# Mutating a nanobody against chorismate pyruvate-lyase

The target is the probable chorismate pyruvate-lyase of *Aliivibrio fischeri*.

Target sequence: MSDINSWCASVLKRVQWQEADTFECSNDLQRYWLLGLDSLSRRLEQHCNVLSVSVLDNTHVNPDKLTVEEEALLSGEVCLRRKVILKGDQQSWVYGRTLIPLSSLQDQPHDLTRQGHTPLGITVFSAQSAHRDKLQVGTIMTERGELFARRSRLWMNNKPMLVAELFLPEAPIYSKEVES

Starting nanobody, numbered sequentially along the chain: DVQLVESGGGLVQPGGSLRLSCAASGFKFFLFSMGWFRQAPGKEREFIGAISWDGGATYYAVSEKGRFTISRDNSKNTLYLQMNSLRPEDTAVYYCAAIVRGGGRYRDESYYDYWGQGTLVTVSS

Here is the predicted structure of the unmutated complex.
Amino acid sequence: MSDINSWCASVLKRVQWQEADTFECSNDLQRYWLLGLDSLSRRLEQHCNVLSVSVLDNTHVNPDKLTVEEEALLSGEVCLRRKVILKGDQQSWVYGRTLIPLSSLQDQPHDLTRQGHTPLGITVFSAQSAHRDKLQVGTIMTERGELFARRSRLWMNNKPMLVAELFLPEAPIYSKEVES
Amino acid sequence: DVQLVESGGGLVQPGGSLRLSCAASGFKFFLFSMGWFRQAPGKEREFIGAISWDGGATYYAVSEKGRFTISRDNSKNTLYLQMNSLRPEDTAVYYCAAIVRGGGRYRDESYYDYWGQGTLVTVSS
């Protein structure tokens, strides 16, 4: 079993989510990476030469695998669960976990079940009606120090999905040099 | 307690090869990016190279020019440095080190929180 993948999933499960409007960022880098409503994938592209996707999992999960909070944000139906690592210039930057209710897969201009190595945010935000709400942020202490995560509901053609993103230790949110 | 123990040093002739190992214990090795440094007598410690925690990215000092290869085996909790085409100026004590903090400052030794005791490599004709 990949210990890295298990570790990321365990860390993300332990995040205690807080509404973005009550979260106090310590600096501008945190505000930039945690609070943006635009595509995180397009934002990551601006900070590397090549953004790539490692697909870890793309399976259906029953509603009993959802937390109470996840059901409240979605609909409590069977979901397609997509797990990825977004890599900037081969560095693992973001662990992503997306829950897409089956009803949200229907009548889409793009087949969300066959995204392959395409970052889902790029596909979603290419649609004219795409938007984000219910932005939540959290922190979690790990062996690699405090890590940040965010979760939000994405809408594509008025159909919701829930995206959670764990910023891994190599991510740009942590790389701010202390200015002298 | 965290321990990093380098081994594989010794005497080697110019043009030869040597593989250094760094055995890690006391922490979850697979979670940490790792680096190699060296210090020649009378000189400051210098960065050789680093490898990311998942092994996806490697970084090398310009001075080594492709002679050295860093790898890791997370199942054995071991970091490696393969050194080829060795020269007398490669004579130094070689250290492995681990980064705890994020931020990608691989070349900056102040970002490495755990250090080994070093292993001596002597390249002599």

All structures and effects on binding described here are computed predictions, with no experiment behind them.

## Step 1: Y106R

What happens when the binder's Tyr106, in CDR3, becomes arginine?

The mutation is predicted to be neutral. Tyrosine hydrogen-bonds to target Glu170, whereas arginine bonds to target Gln91, so one polar contact may simply stand in for another. The starting sequence remains the working design.

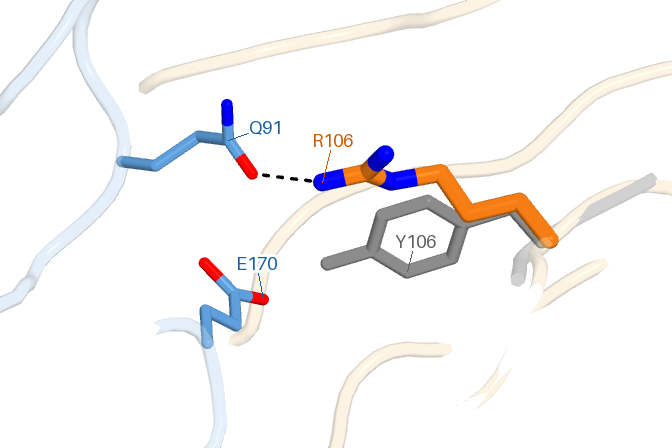
Y106R with target Gln91 and Glu170, showing the old side chain in gray, the new one in orange and target residues in blue. Each close-up shows one of several predicted models, with close polar atoms joined by dashes; the discussion ignores those that don't recur across predictions.

## Step 2: Y106H

How does histidine fare at the same position?

It too is expected to make little difference, and is not kept. His106 gives up the bond to target Glu170 without finding a lasting partner, which suggests that the tyrosine's hydrogen bond is dispensable.

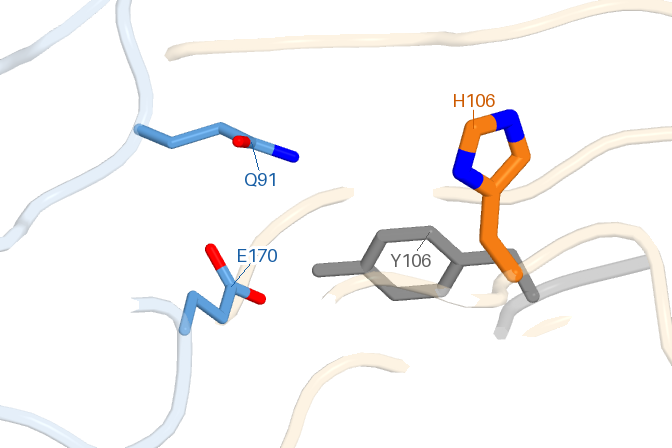
Y106H beside target Gln91 and Glu170.

## Step 3: F32R

What follows from replacing Phe32, in the binder's CDR1, with arginine?

This variant is predicted to bind far more weakly and is dropped. Phenylalanine lies against target Glu143 and Arg144. Arginine might seem a natural partner for the glutamate, but the mutant cannot be placed reliably on the target. The ring may suit the nonpolar stems of these charged residues.

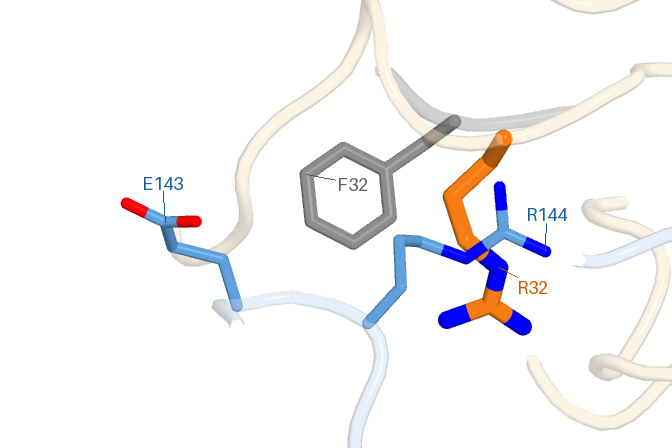
F32R with target Glu143 and Arg144.

## Step 4: F32P

And if the binder's Phe32 becomes proline?

Proline is expected to hurt greatly, so Phe32 stays. Again no trustworthy binding arrangement emerges. Proline restricts the backbone and arginine adds charge, but both remove the ring from target Glu143 and Arg144, a plausible common cause.

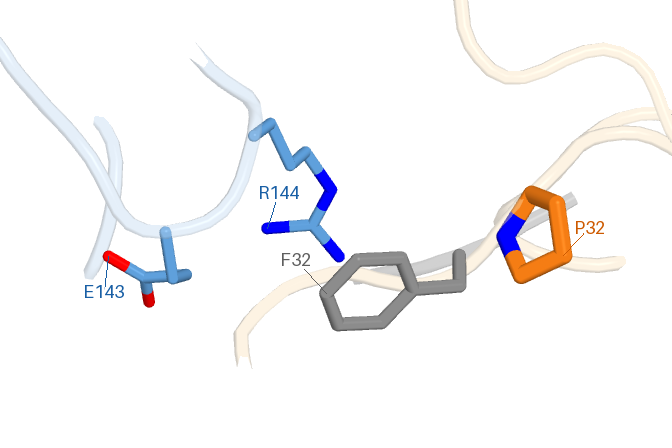
F32P with target Glu143 and Arg144.

## Step 5: S33Y

What does enlarging the binder's Ser33, in CDR1, to tyrosine do?

The predicted effect is neutral, and serine is retained. Serine hydrogen-bonds to target Glu170; tyrosine rests against that residue and bonds to the backbone of target Ser92. Meanwhile, binder Phe30 and Trp53 lose contact with target Trp7, and binder Asp54 loses its bond to Ser92. Gains and losses may cancel.

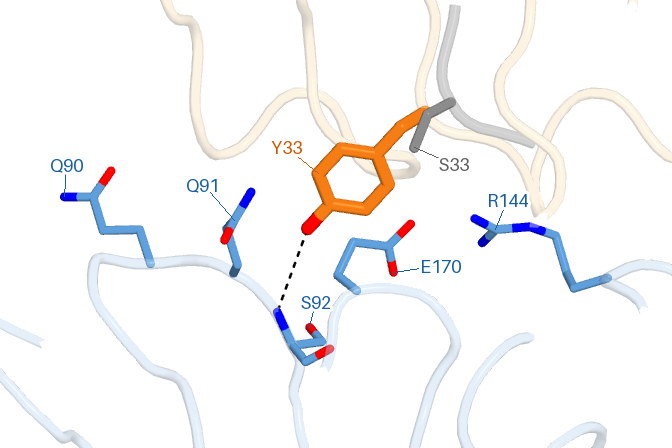
S33Y among target Gln90, Gln91, Ser92, Arg144 and Glu170.

## Step 6: Y111R

How does the binder respond to arginine in place of Tyr111, in CDR3?

The mutation is expected to help slightly, and it enters the working design. Neither residue holds a consistent contact with the target at this stage. Binder Ala57 newly meets target Gln91, but the contacts offer no clear explanation.

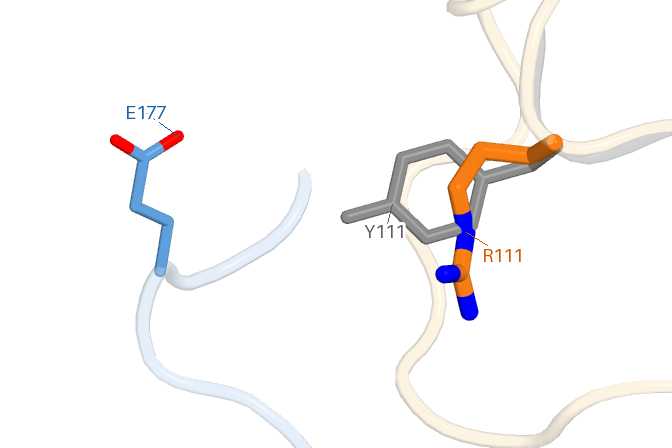
Y111R with target Glu177.

## Step 7: V100Q

With Arg111 in place, what if the binder's CDR3 residue Val100 becomes glutamine?

This change is predicted to be deleterious and is set aside. Glutamine keeps the main-chain hydrogen bond to target Arg144 and adds a bond to the backbone of target Glu143. However, binder Phe32 loses contact with Glu143, and binder Tyr106 loses a bond to target Gln91. Despite gains elsewhere, the longer polar side chain may disturb the fit around Phe32 or be costly to strip of water.

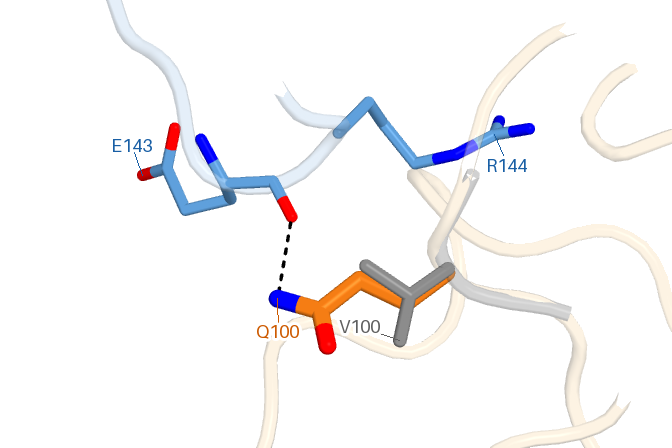
V100Q beside target Glu143 and Arg144.

## Step 8: G102S

What is the effect of swapping the binder's Gly102, in CDR3, for serine?

The new design is predicted to bind more tightly, and Ser102 is carried forward. Glycine only grazes target Arg144, Pro169 and Tyr174. Serine makes a backbone-to-backbone hydrogen bond with Arg144 and settles against Pro169 and Tyr174, while the backbone of binder Arg101 also bonds to Arg144. A small side chain probably fills space and steadies a flexible loop.

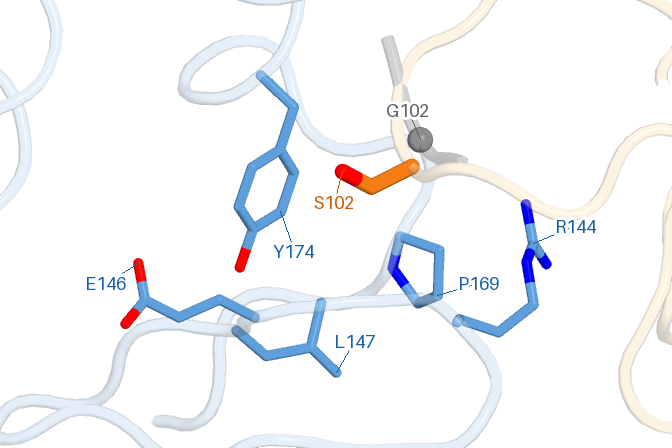
G102S among target Arg144, Glu146, Leu147, Pro169 and Tyr174.

## Step 9: S110D

What comes of turning the binder's Ser110, also in CDR3, into aspartate?

The added charge is expected neither to help nor to hurt. Neither side chain engages the target persistently, and shifts elsewhere, including a bond from binder Ser102 to target Glu177, bring no evident advantage. The working design keeps Ser110.

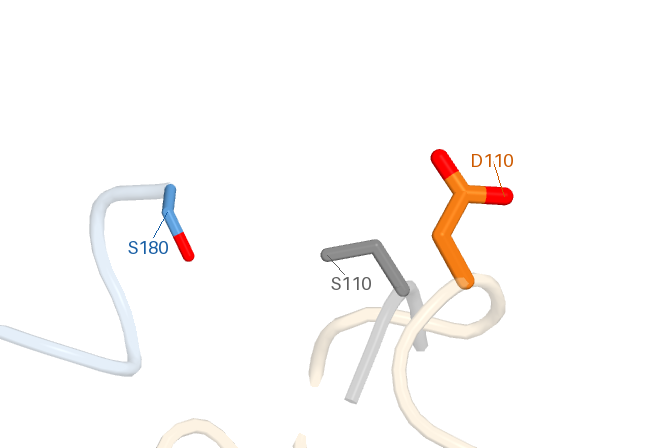
S110D with target Ser180.

## Step 10: S102V

How does valine compare with the binder's new Ser102?

The exchange is predicted to be neutral, so serine stays. Valine preserves the contacts with target Pro169 and Tyr174 but lacks the backbone bond to target Arg144. Filling this space may matter more than that particular bond, although new contacts elsewhere could also compensate.

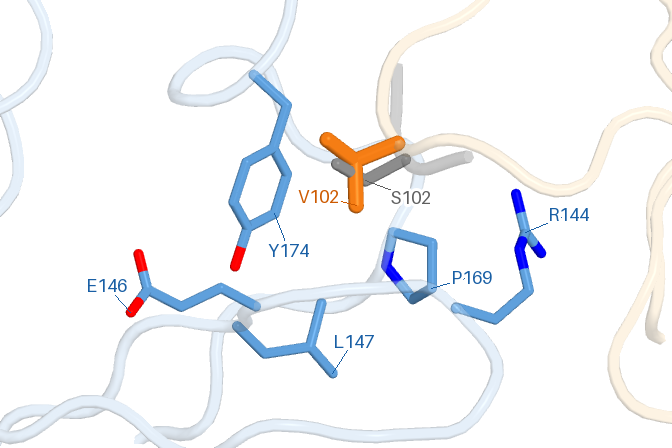
S102V among target Arg144, Glu146, Leu147, Pro169 and Tyr174.

## Step 11: Y59L

What happens if leucine replaces Tyr59 in the binder's CDR2?

Binding is predicted to be much weaker, and the mutation is discarded. Tyrosine both leans on target Gln91 and hydrogen-bonds to it. Leucine instead contacts Glu179 and Ser180 at the target's C-terminus, and binder Arg101 loses its backbone bond to target Arg144. With neither ring nor hydroxyl, leucine probably cannot hold Gln91, allowing the interface to rearrange.

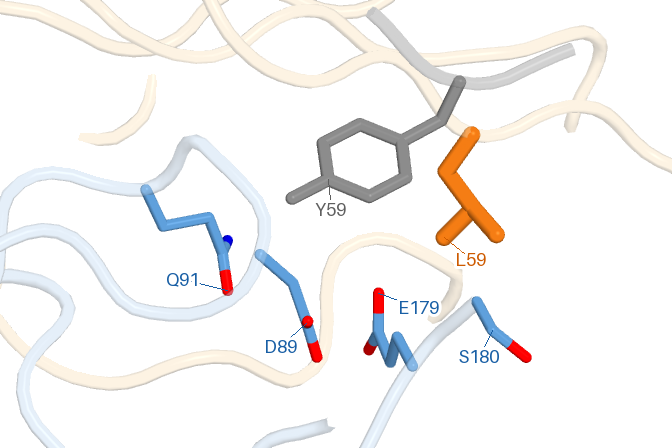
Y59L with target Asp89, Gln91, Glu179 and Ser180.

## Step 12: F32P

How does proline at binder position 32 behave now that Arg111 and Ser102 are present?

It is again predicted to be strongly deleterious and is rejected. Without the phenylalanine against target Glu143 and Arg144, the binder's placement is uncertain. The CDR3 changes apparently cannot make up for this loss in CDR1.

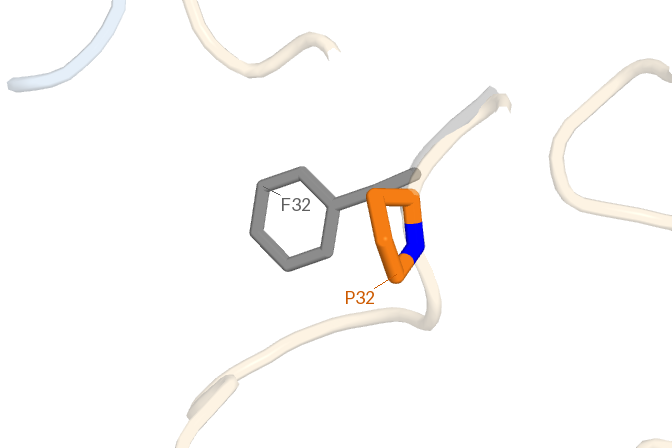
F32P with the earlier binder superimposed on the new model and no target residue near enough to draw.

## Step 13: R101L

What results from changing the binder's Arg101, in CDR3, to leucine?

Leucine is predicted to be beneficial and joins the working design. Arginine bonds through its backbone to target Arg144, whereas leucine nestles against target Pro169 and Tyr174, rings well suited to a hydrophobic partner. Binder Ser102 gives up its packing there and instead hydrogen-bonds to target Glu170 and the backbone of Pro169. The gain may come from this division of nonpolar and polar roles between neighbors.

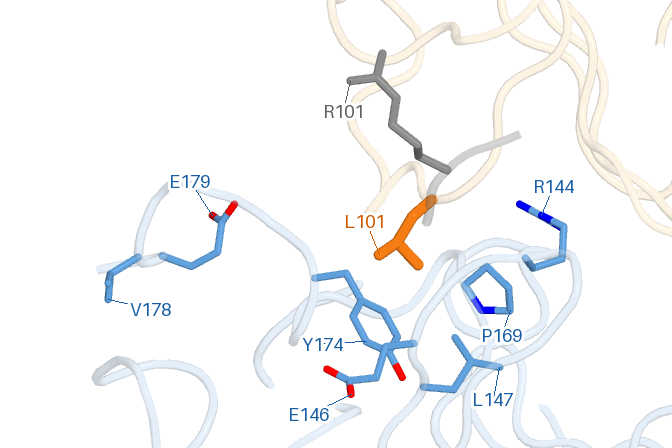
R101L with target residues including Arg144, Leu147, Pro169 and Tyr174.

## Step 14: D113K

What does reversing a CDR3 charge, from binder Asp113 to lysine, do?

The variant is predicted to bind slightly more tightly and becomes the working design. Neither residue has a stable partner on the target. Elsewhere, binder Ile99 gains a backbone bond to target Arg144, while binder Leu31 and Asp54 lose contacts with target Glu143 and Ser92, respectively. Long-range attraction to the site's glutamates is possible, but the contacts do not settle the cause.

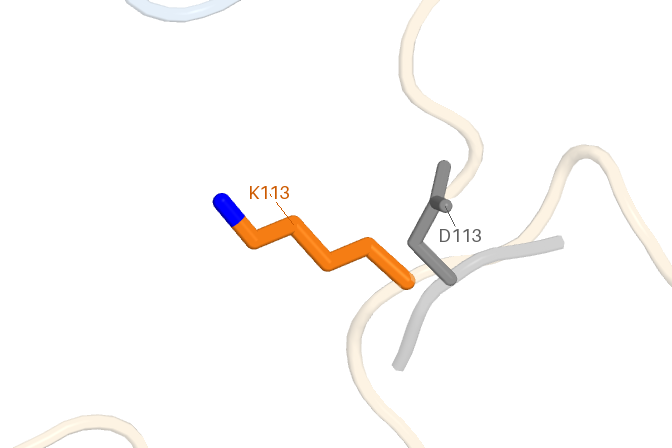
D113K, with no target residue near enough to draw.

## Step 15: G56S

What if the binder's Gly56, in CDR2, becomes serine?

The mutation is predicted to be neutral and is not adopted. Glycine only brushes target Gln90, and serine is similarly peripheral to target Lys87 and Gln90. Binder Trp53 gains a hydrogen bond to target Ser92, apparently to little effect.

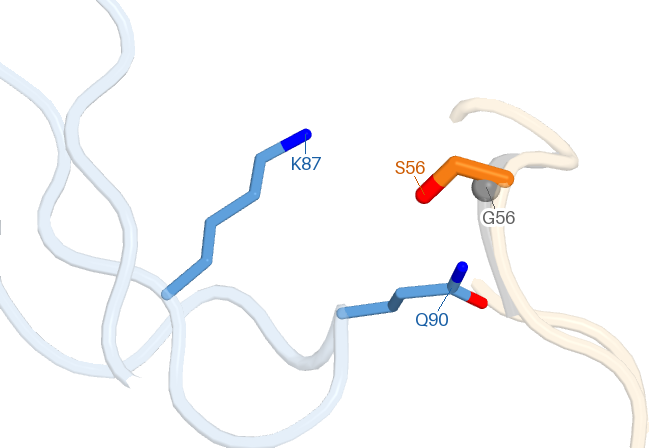
G56S beside target Lys87 and Gln90.

## The design with R101L, G102S, Y111R and D113K

The best design carries these four CDR3 mutations. It is predicted to bind far more tightly than the starting nanobody, and its interface is modelled with confidence.

Final sequence: DVQLVESGGGLVQPGGSLRLSCAASGFKFFLFSMGWFRQAPGKEREFIGAISWDGGATYYAVSEKGRFTISRDNSKNTLYLQMNSLRPEDTAVYYCAAIVLSGGRYRDESRYKYWGQGTLVTVSS

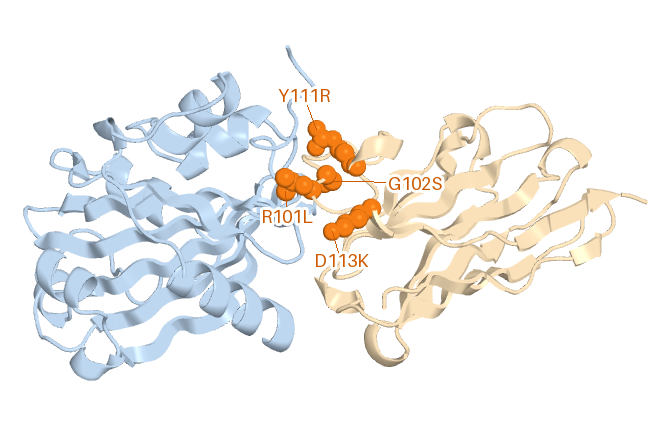
The whole final complex, with the target in pale blue, the binder in pale orange and the mutated side chains as orange spheres.

## What this target wants from a binder

The predictions favor keeping two aromatic binder residues: Phe32 against target Glu143 and Arg144, and Tyr59 against target Gln91. Binder Phe30, Leu31 and Trp53 cover the target's N-terminal helix around Ile4 and Trp7, though no step tests them.

In CDR3, the modelled backbone hydrogen-bonds to target Arg144, Pro169 and Glu170. Here the predictions prefer valine to glutamine at binder position 100, a hydrophobic leucine at 101 for target Pro169 and Tyr174, and a small side chain over glycine at 102. Positive residues at 111 and 113 each bring a slight predicted benefit, and in the final model binder Arg111 bonds to the backbone of target Tyr174 and Lys176.

The substitutions tried at binder positions 33, 56, 106 and 110 are expected to change little. The predictions argue most strongly against arginine or proline at 32 and leucine at 59.